Designing a minibinder against restriction endonuclease subunit S

A lone phenylalanine sits in a loop of an otherwise largely helical site, among aliphatic and charged side chains. The site belongs to our target, restriction endonuclease subunit S from Cyanophyceae.

Target sequence: MALPSNFDDLLNQIGIELNELNSILSQSIKIVRERINLFPENIILMQIYSTLNNYALFAQNTQRRTQEAIEYLANSENISEENIREFGEDLSEQLGRIIEAKIVVNTIRNRLEK

Starting 66-residue minibinder: PISPEDRRRLAAAALYGAAWILRNSGPTRRARRRVARFLEEFARRYRRARAFLDRVAASDLDPPRN

Structure prediction before any mutation:
């Protein structure tokens, strides 16, 4: 049973979005750490730092889950239609979460650069 | 706060996820329930994110020195 063609598009889109998210996270975490050094009593900066680290963990977990799904599909000889459907549903939910995360992190980065 | 353009992008992401579920599973009761759950979780995350971003926008990240 072959994967649907839009499944490959979904995986590719997730990869692109995760790369962009990780880039914004790395930049934003660097900025907030520098700001914390200057203003160590600012509680909001610590909350931003914690939030960014939570998004970084989310991104790492999502990358791992996506890679595990790819490997499972590549190594399985008789993948049921139900399994493909469930993977597709899960991946599309993750894509939405990645896009949400990107928007939140980018808004934080823009505020930090102000 | 989240800009009108970013709100539209979030809505598009939610609609993309819902459309994928329906396209690949068909319009079954199970698929509709999964879409409803997905949209509810998306809305909950949006409200949390908005509340946090409002706090960040209202805060002085570099308080002035006297």
């Amino acid at each position: 049973m072959a994967l649907p063609s839009n499944f490959d598009d979904l995986l590719n889109q997730i990869g692109i979005e995760l790369n962009e998210l990780n880039s914004i996270l790395s930049q934003s975490i660097k900025i907030v750490r520098e700001r914390i050094n200057l203003f160590p009593e600012n509680i909001i900066l610590m909350q931003i730092y914690s939030t960014l680290n939570n998004y970084a963990l989310f991104a790492q977990n999502t990358q791992r889950r996506t890679q595990e799904a790819i490997e499972y599909l590549a190594n399985s000889e008789n993948i049921s239609e139900e399994n493909i459907r469930e993977f597709g549903e899960d991946l599309s939910e993750q894509l939405g979460r990645i896009i949400e995360a990107k928007i939140v992190v980018n808004t934080i980065r823009n505020r930090l650069e102000k | 706060p989240i800009s009108p353009e970013d709100r539209r992008r979030l809505a598009a992401a939610a609609l993309y996820g819902a459309a994928w579920i329906l396209r690949n599973s068909g319009p079954t009761r199970r698929a509709r329930r999964r879409v409803a759950r997905f949209l509810e979780e998306f809305a909950r995350r949006y409200r949390r994110a908005r509340a946090f971003l409002d706090r960040v926008a209202a805060s002085d990240l570099d308080p002035p020195r006297n």

Every structure and binding outcome here is predicted, and none is measured. Each design is compared with the parent, the best design so far. Replacements are always in the binder, and target residues are identified as such.

Q: What happens to predicted binding if we go with R23M and L53A?

A: It gets weaker. L53, on the binder's second helix, rests against target V104, T107 and I108, while R23, on the first, has no steady partner. Alanine probably leaves that greasy patch uncovered, but the variant cannot be placed reliably and neither replacement is tested alone.

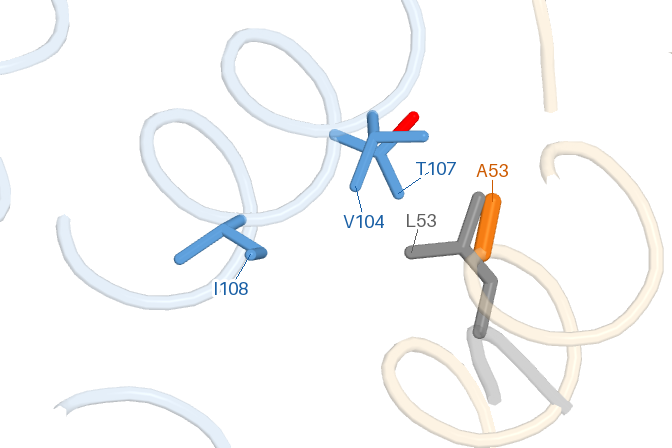
L53A beside target V104, T107 and I108, with the old side chain gray, the new one orange and target residues blue. Each close-up shows one of several predicted models, with close polar atoms joined by dashes; a bond that most other predictions lack is treated as absent in the text.

Q: True or false: with F52L and L53A, the binder is predicted to bind less well than the parent.

A: True, and by a wide margin. The parent's F52 ring lies against target Q47, I48, T51 and I108. No convincing complex emerges, plausibly because shrinking both neighbours removes too much hydrophobic surface.

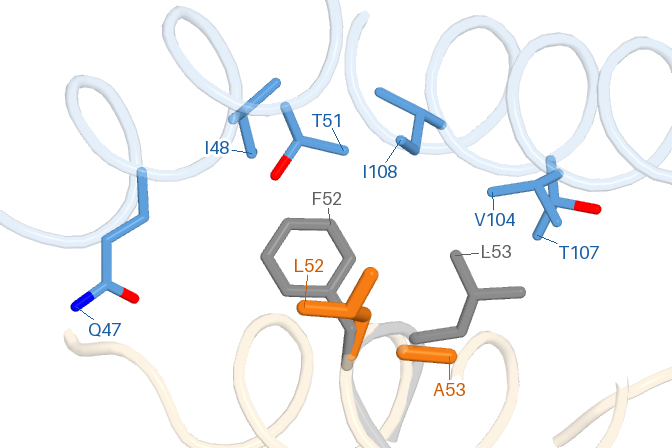
F52L and L53A laid onto the parent's pose, with target Q47, I48, T51, V104, T107 and I108.

Q: What is the expected binding outcome of I21E and P63V?

A: Probably unchanged binding. On the first helix, I21 only grazes the target, whereas E21 presses against target E89 despite their like charges. In the tail, V63 trades proline's contact with target F39 for a backbone hydrogen bond to target N42. Gains and losses may cancel, and the parent stays.

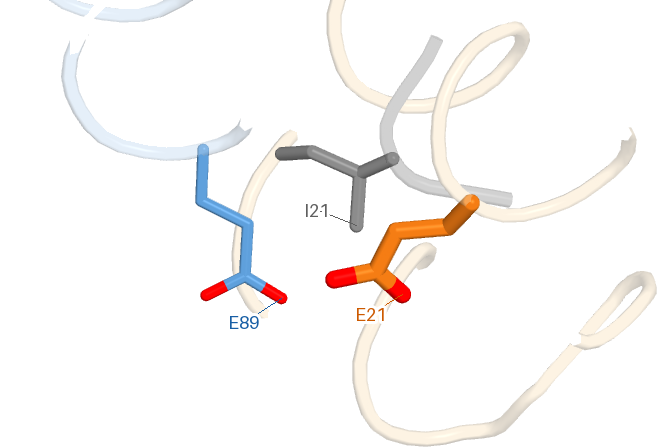
I21E beside target E89, with the old binder laid onto the new pose.

Q: Can the A14P and R45H variant out-bind the parent?

A: Yes, it is predicted to. On the second helix, R45 forms a salt bridge with target E100 but crowds the positive target R97. The shorter, mostly neutral histidine just brushes that glutamate and may relieve the repulsion. Position 14 has no steady contact either way, so proline's share is unclear. Both replacements are carried forward.

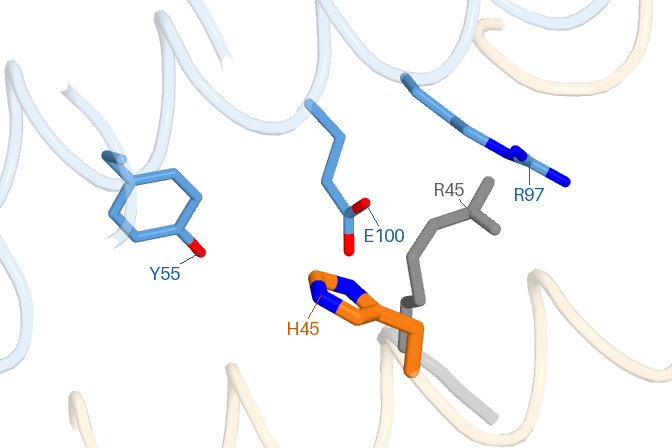
R45H with target Y55, R97 and E100.

Q: Would you expect V56Y and D62E to destabilise the complex?

A: Yes, it is likely destabilised severely. V56, late in the second helix, fits against target I48 and R111, while D62 in the tail hardly engages. Tyrosine may be too bulky, though there is no dependable model of the variant to show it.

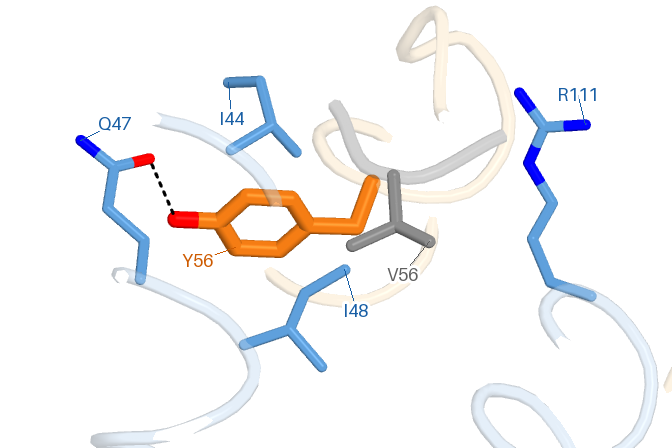
V56Y with target I44, Q47, I48 and R111.

Q: If we introduce I2N and F52I, should we expect the binder to improve?

A: No, expect a steep decline. In the parent, I2 near the binder's start touches target T107, and F52 covers the patch around target I48. The variant finds no clear placement; branched isoleucine may be a poor substitute for a flat ring, and asparagine also sacrifices nonpolar surface.

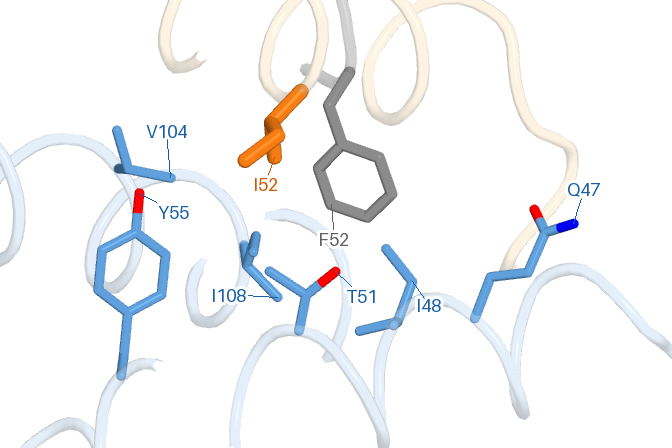
F52I with target Q47, I48, T51, Y55, V104 and I108.

Q: What happens to predicted binding with R34N, D60Q and D62W?

A: It weakens. R34, on the second helix, forms salt bridges with target E89, D90 and E93, and asparagine scarcely reaches that cluster. In the tail, Q60 loses the backbone hydrogen bond to target N42. W62 gains packing against target R35 and F39, apparently too little to compensate.

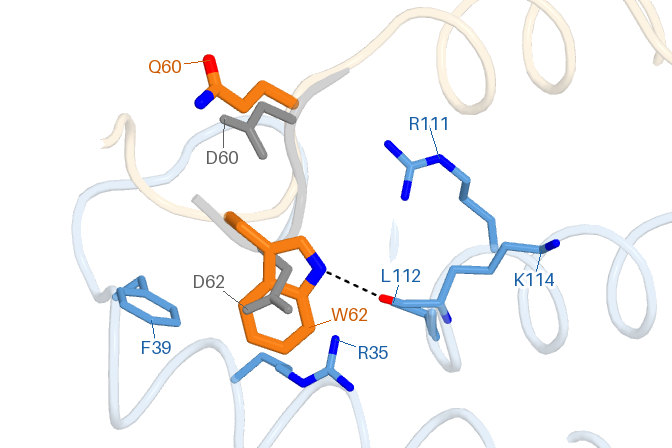
D62W and D60Q with target R35, F39, R111, L112 and K114.

Q: True or false: with I21K and E41P, modelled binding falls below the parent's.

A: True, far below. In this parent, I21 leans on target E89 and E93, and binder E41 pairs with target R97. Lysine might suit acidic neighbours, but proline removes a charge partner and may kink the second helix. With no trustworthy bound structure, the cause stays uncertain.

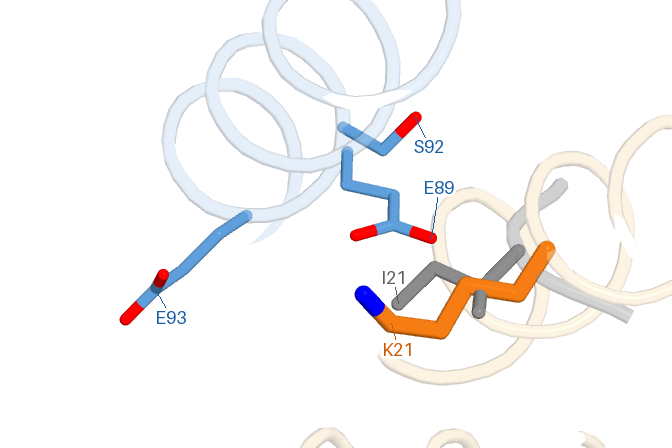
I21K with target E89, S92 and E93.

Q: What is the expected outcome of R34Y and S59I?

A: Probably much diminished binding. Tyrosine cannot supply the charge that R34 offers the target's acidic cluster. In the tail, S59 nestles against target I44 and has a backbone hydrogen bond to target R111, an arrangement isoleucine might crowd. Either could matter, and the variant's own contacts are unresolved.

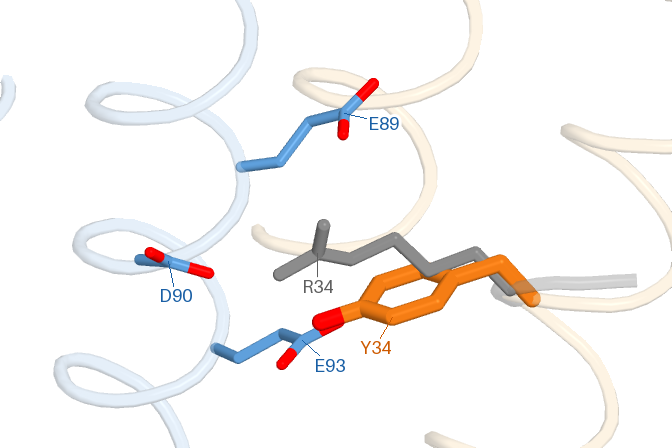
R34Y laid onto the parent's pose, with target E89, D90 and E93.

Q: Can a design with I21N, L53W and D62Y out-bind the parent?

A: No, it is predicted to fall far short. Tryptophan may overfill leucine's place against target V104, T107 and I108. Yet asparagine also replaces I21 beside target E89 and E93, and tyrosine enlarges the loosely engaged position 62. No credible complex forms to help separate these effects.

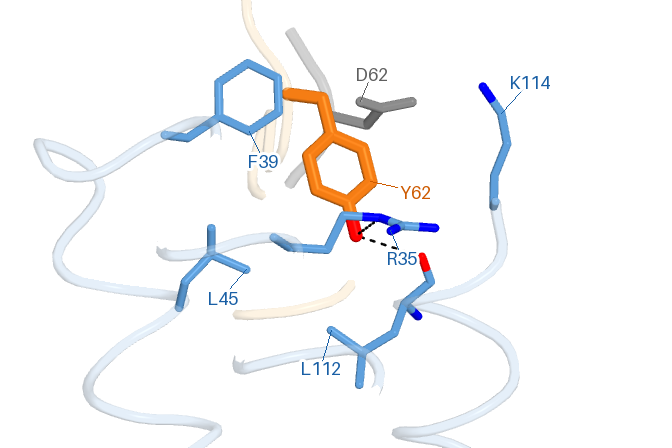
D62Y with target R35, F39, L45, L112 and K114.

Q: Would you expect Y16V and D62G to destabilise the complex?

A: No, it is likely stabilised greatly. On the first helix, valine gives up tyrosine's contacts with target M1, L3 and P4 but keeps target L95 and I99. Nearby, binder W20 gains contact with target D9 and a backbone hydrogen bond to target S92. G62, like the aspartate, only skims the surface. Valine may let the helix settle, and glycine may relax the tail. This becomes the parent.

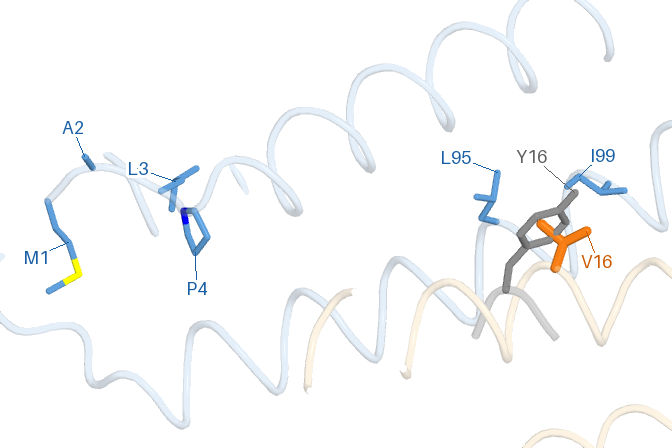
Y16V with target M1, A2, L3, P4, L95 and I99.

Q: If we introduce L10Y and N24H, should we expect improvement?

A: No, expect a large decline. Y10 keeps leucine's contact with target I103 and adds a hydrogen bond to target E100, but H24 loses asparagine's bond to the backbone of target R85. Binder V16 also leaves target I99, suggesting that the larger side chains shift the first helix.

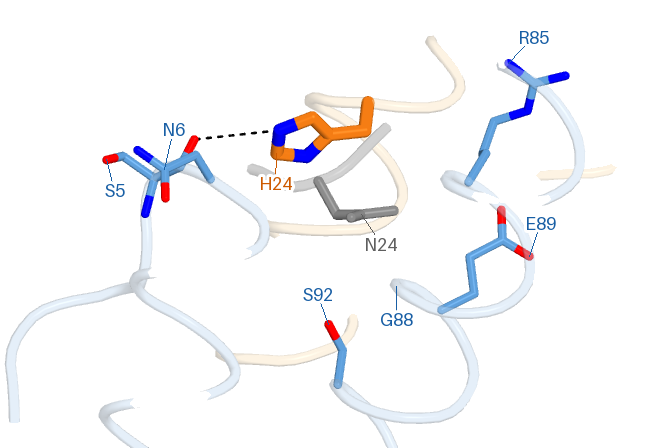
N24H with target S5, N6, R85, G88, E89 and S92.

Q: What happens to computed binding if we go with R34I and G62S?

A: It gets much weaker. I34 still touches target E89, but the salt bridges to the acidic cluster vanish. That loss probably outweighs the new hydrogen bond from S62 to the backbone of target K114.

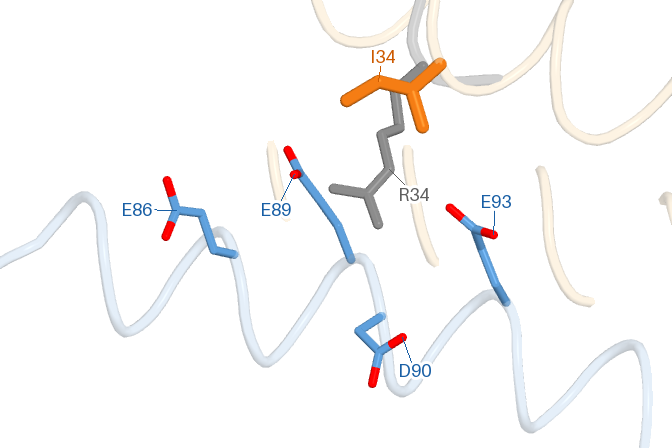
R34I with target E86, E89, D90 and E93.

Q: True or false: with D6V, F42S and P63S, the binder is expected to bind less well than the parent.

A: False; it is predicted to bind better. On the second helix, F42 lies across target G96, R97 and E100, whereas serine hydrogen-bonds to that arginine, perhaps a better match for a charged surface. S63 exchanges contact with target F39 for a backbone hydrogen bond to target N42, and position 6 remains marginal. None can be credited alone, and all are carried forward.

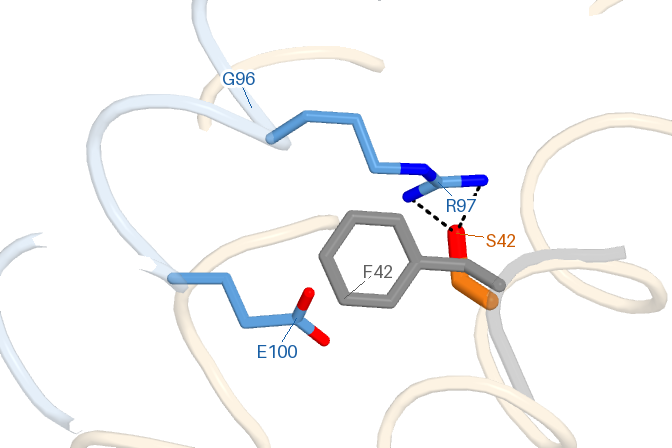
F42S with target G96, R97 and E100.

Q: What is the expected outcome of R55H and S59T?

A: Probably unchanged binding. Both positions, around the end of the second helix, still touch target I44, and T59 preserves the backbone hydrogen bond to target R111. Retained contacts may explain the tie, and the parent stays.

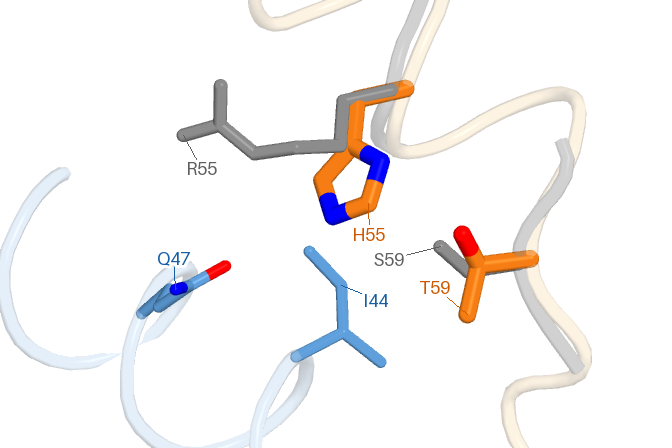
S59T and R55H with target I44 and Q47.

Q: Can the R23W and H45I variant out-bind the parent?

A: No, the prediction is a tie. W23 keeps the hydrogen bonding to target N6 and adds packing there, perhaps offsetting arginine's lost salt bridge with target D9. I45 rests against target R97 as histidine does. Neither is kept.

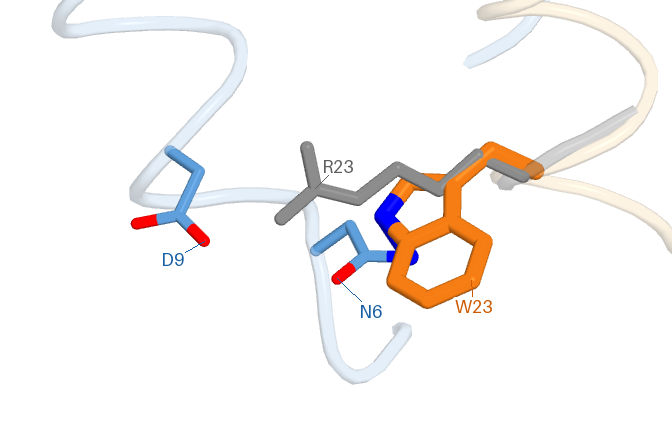
R23W with target N6 and D9.

The best design overall carries D6V, A14P, Y16V, F42S, R45H, D62G and P63S, and is predicted to bind far better than the start.

Its sequence: PISPEVRRRLAAAPLVGAAWILRNSGPTRRARRRVARFLEESARHYRRARAFLDRVAASDLGSPRN

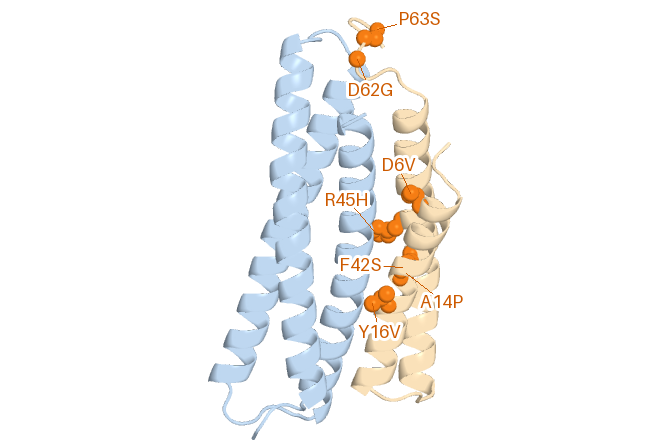
The final complex, with the target pale blue, the binder pale orange and side chains that differ from the start as orange spheres.

So what does this target want? Because replacements always come in groups, lessons about single positions are inferences. The predictions favor binder R34 facing target E89, D90 and E93, and closely fitted hydrophobic residues, F52, L53 and V56, over the surface around target I48 and I108. Binder W20 and L61 also pack broadly, though neither is varied.

Elsewhere on the binder, they favor compact valine at 16, hydrogen-bonding side chains at 24 and 42, an uncharged residue at 45, and small residues at 59 and 62. They argue against removing the charge at 34, shrinking 52, making 53 much smaller or larger, putting proline at 41, and adding bulky rings at 10, 24 or 56.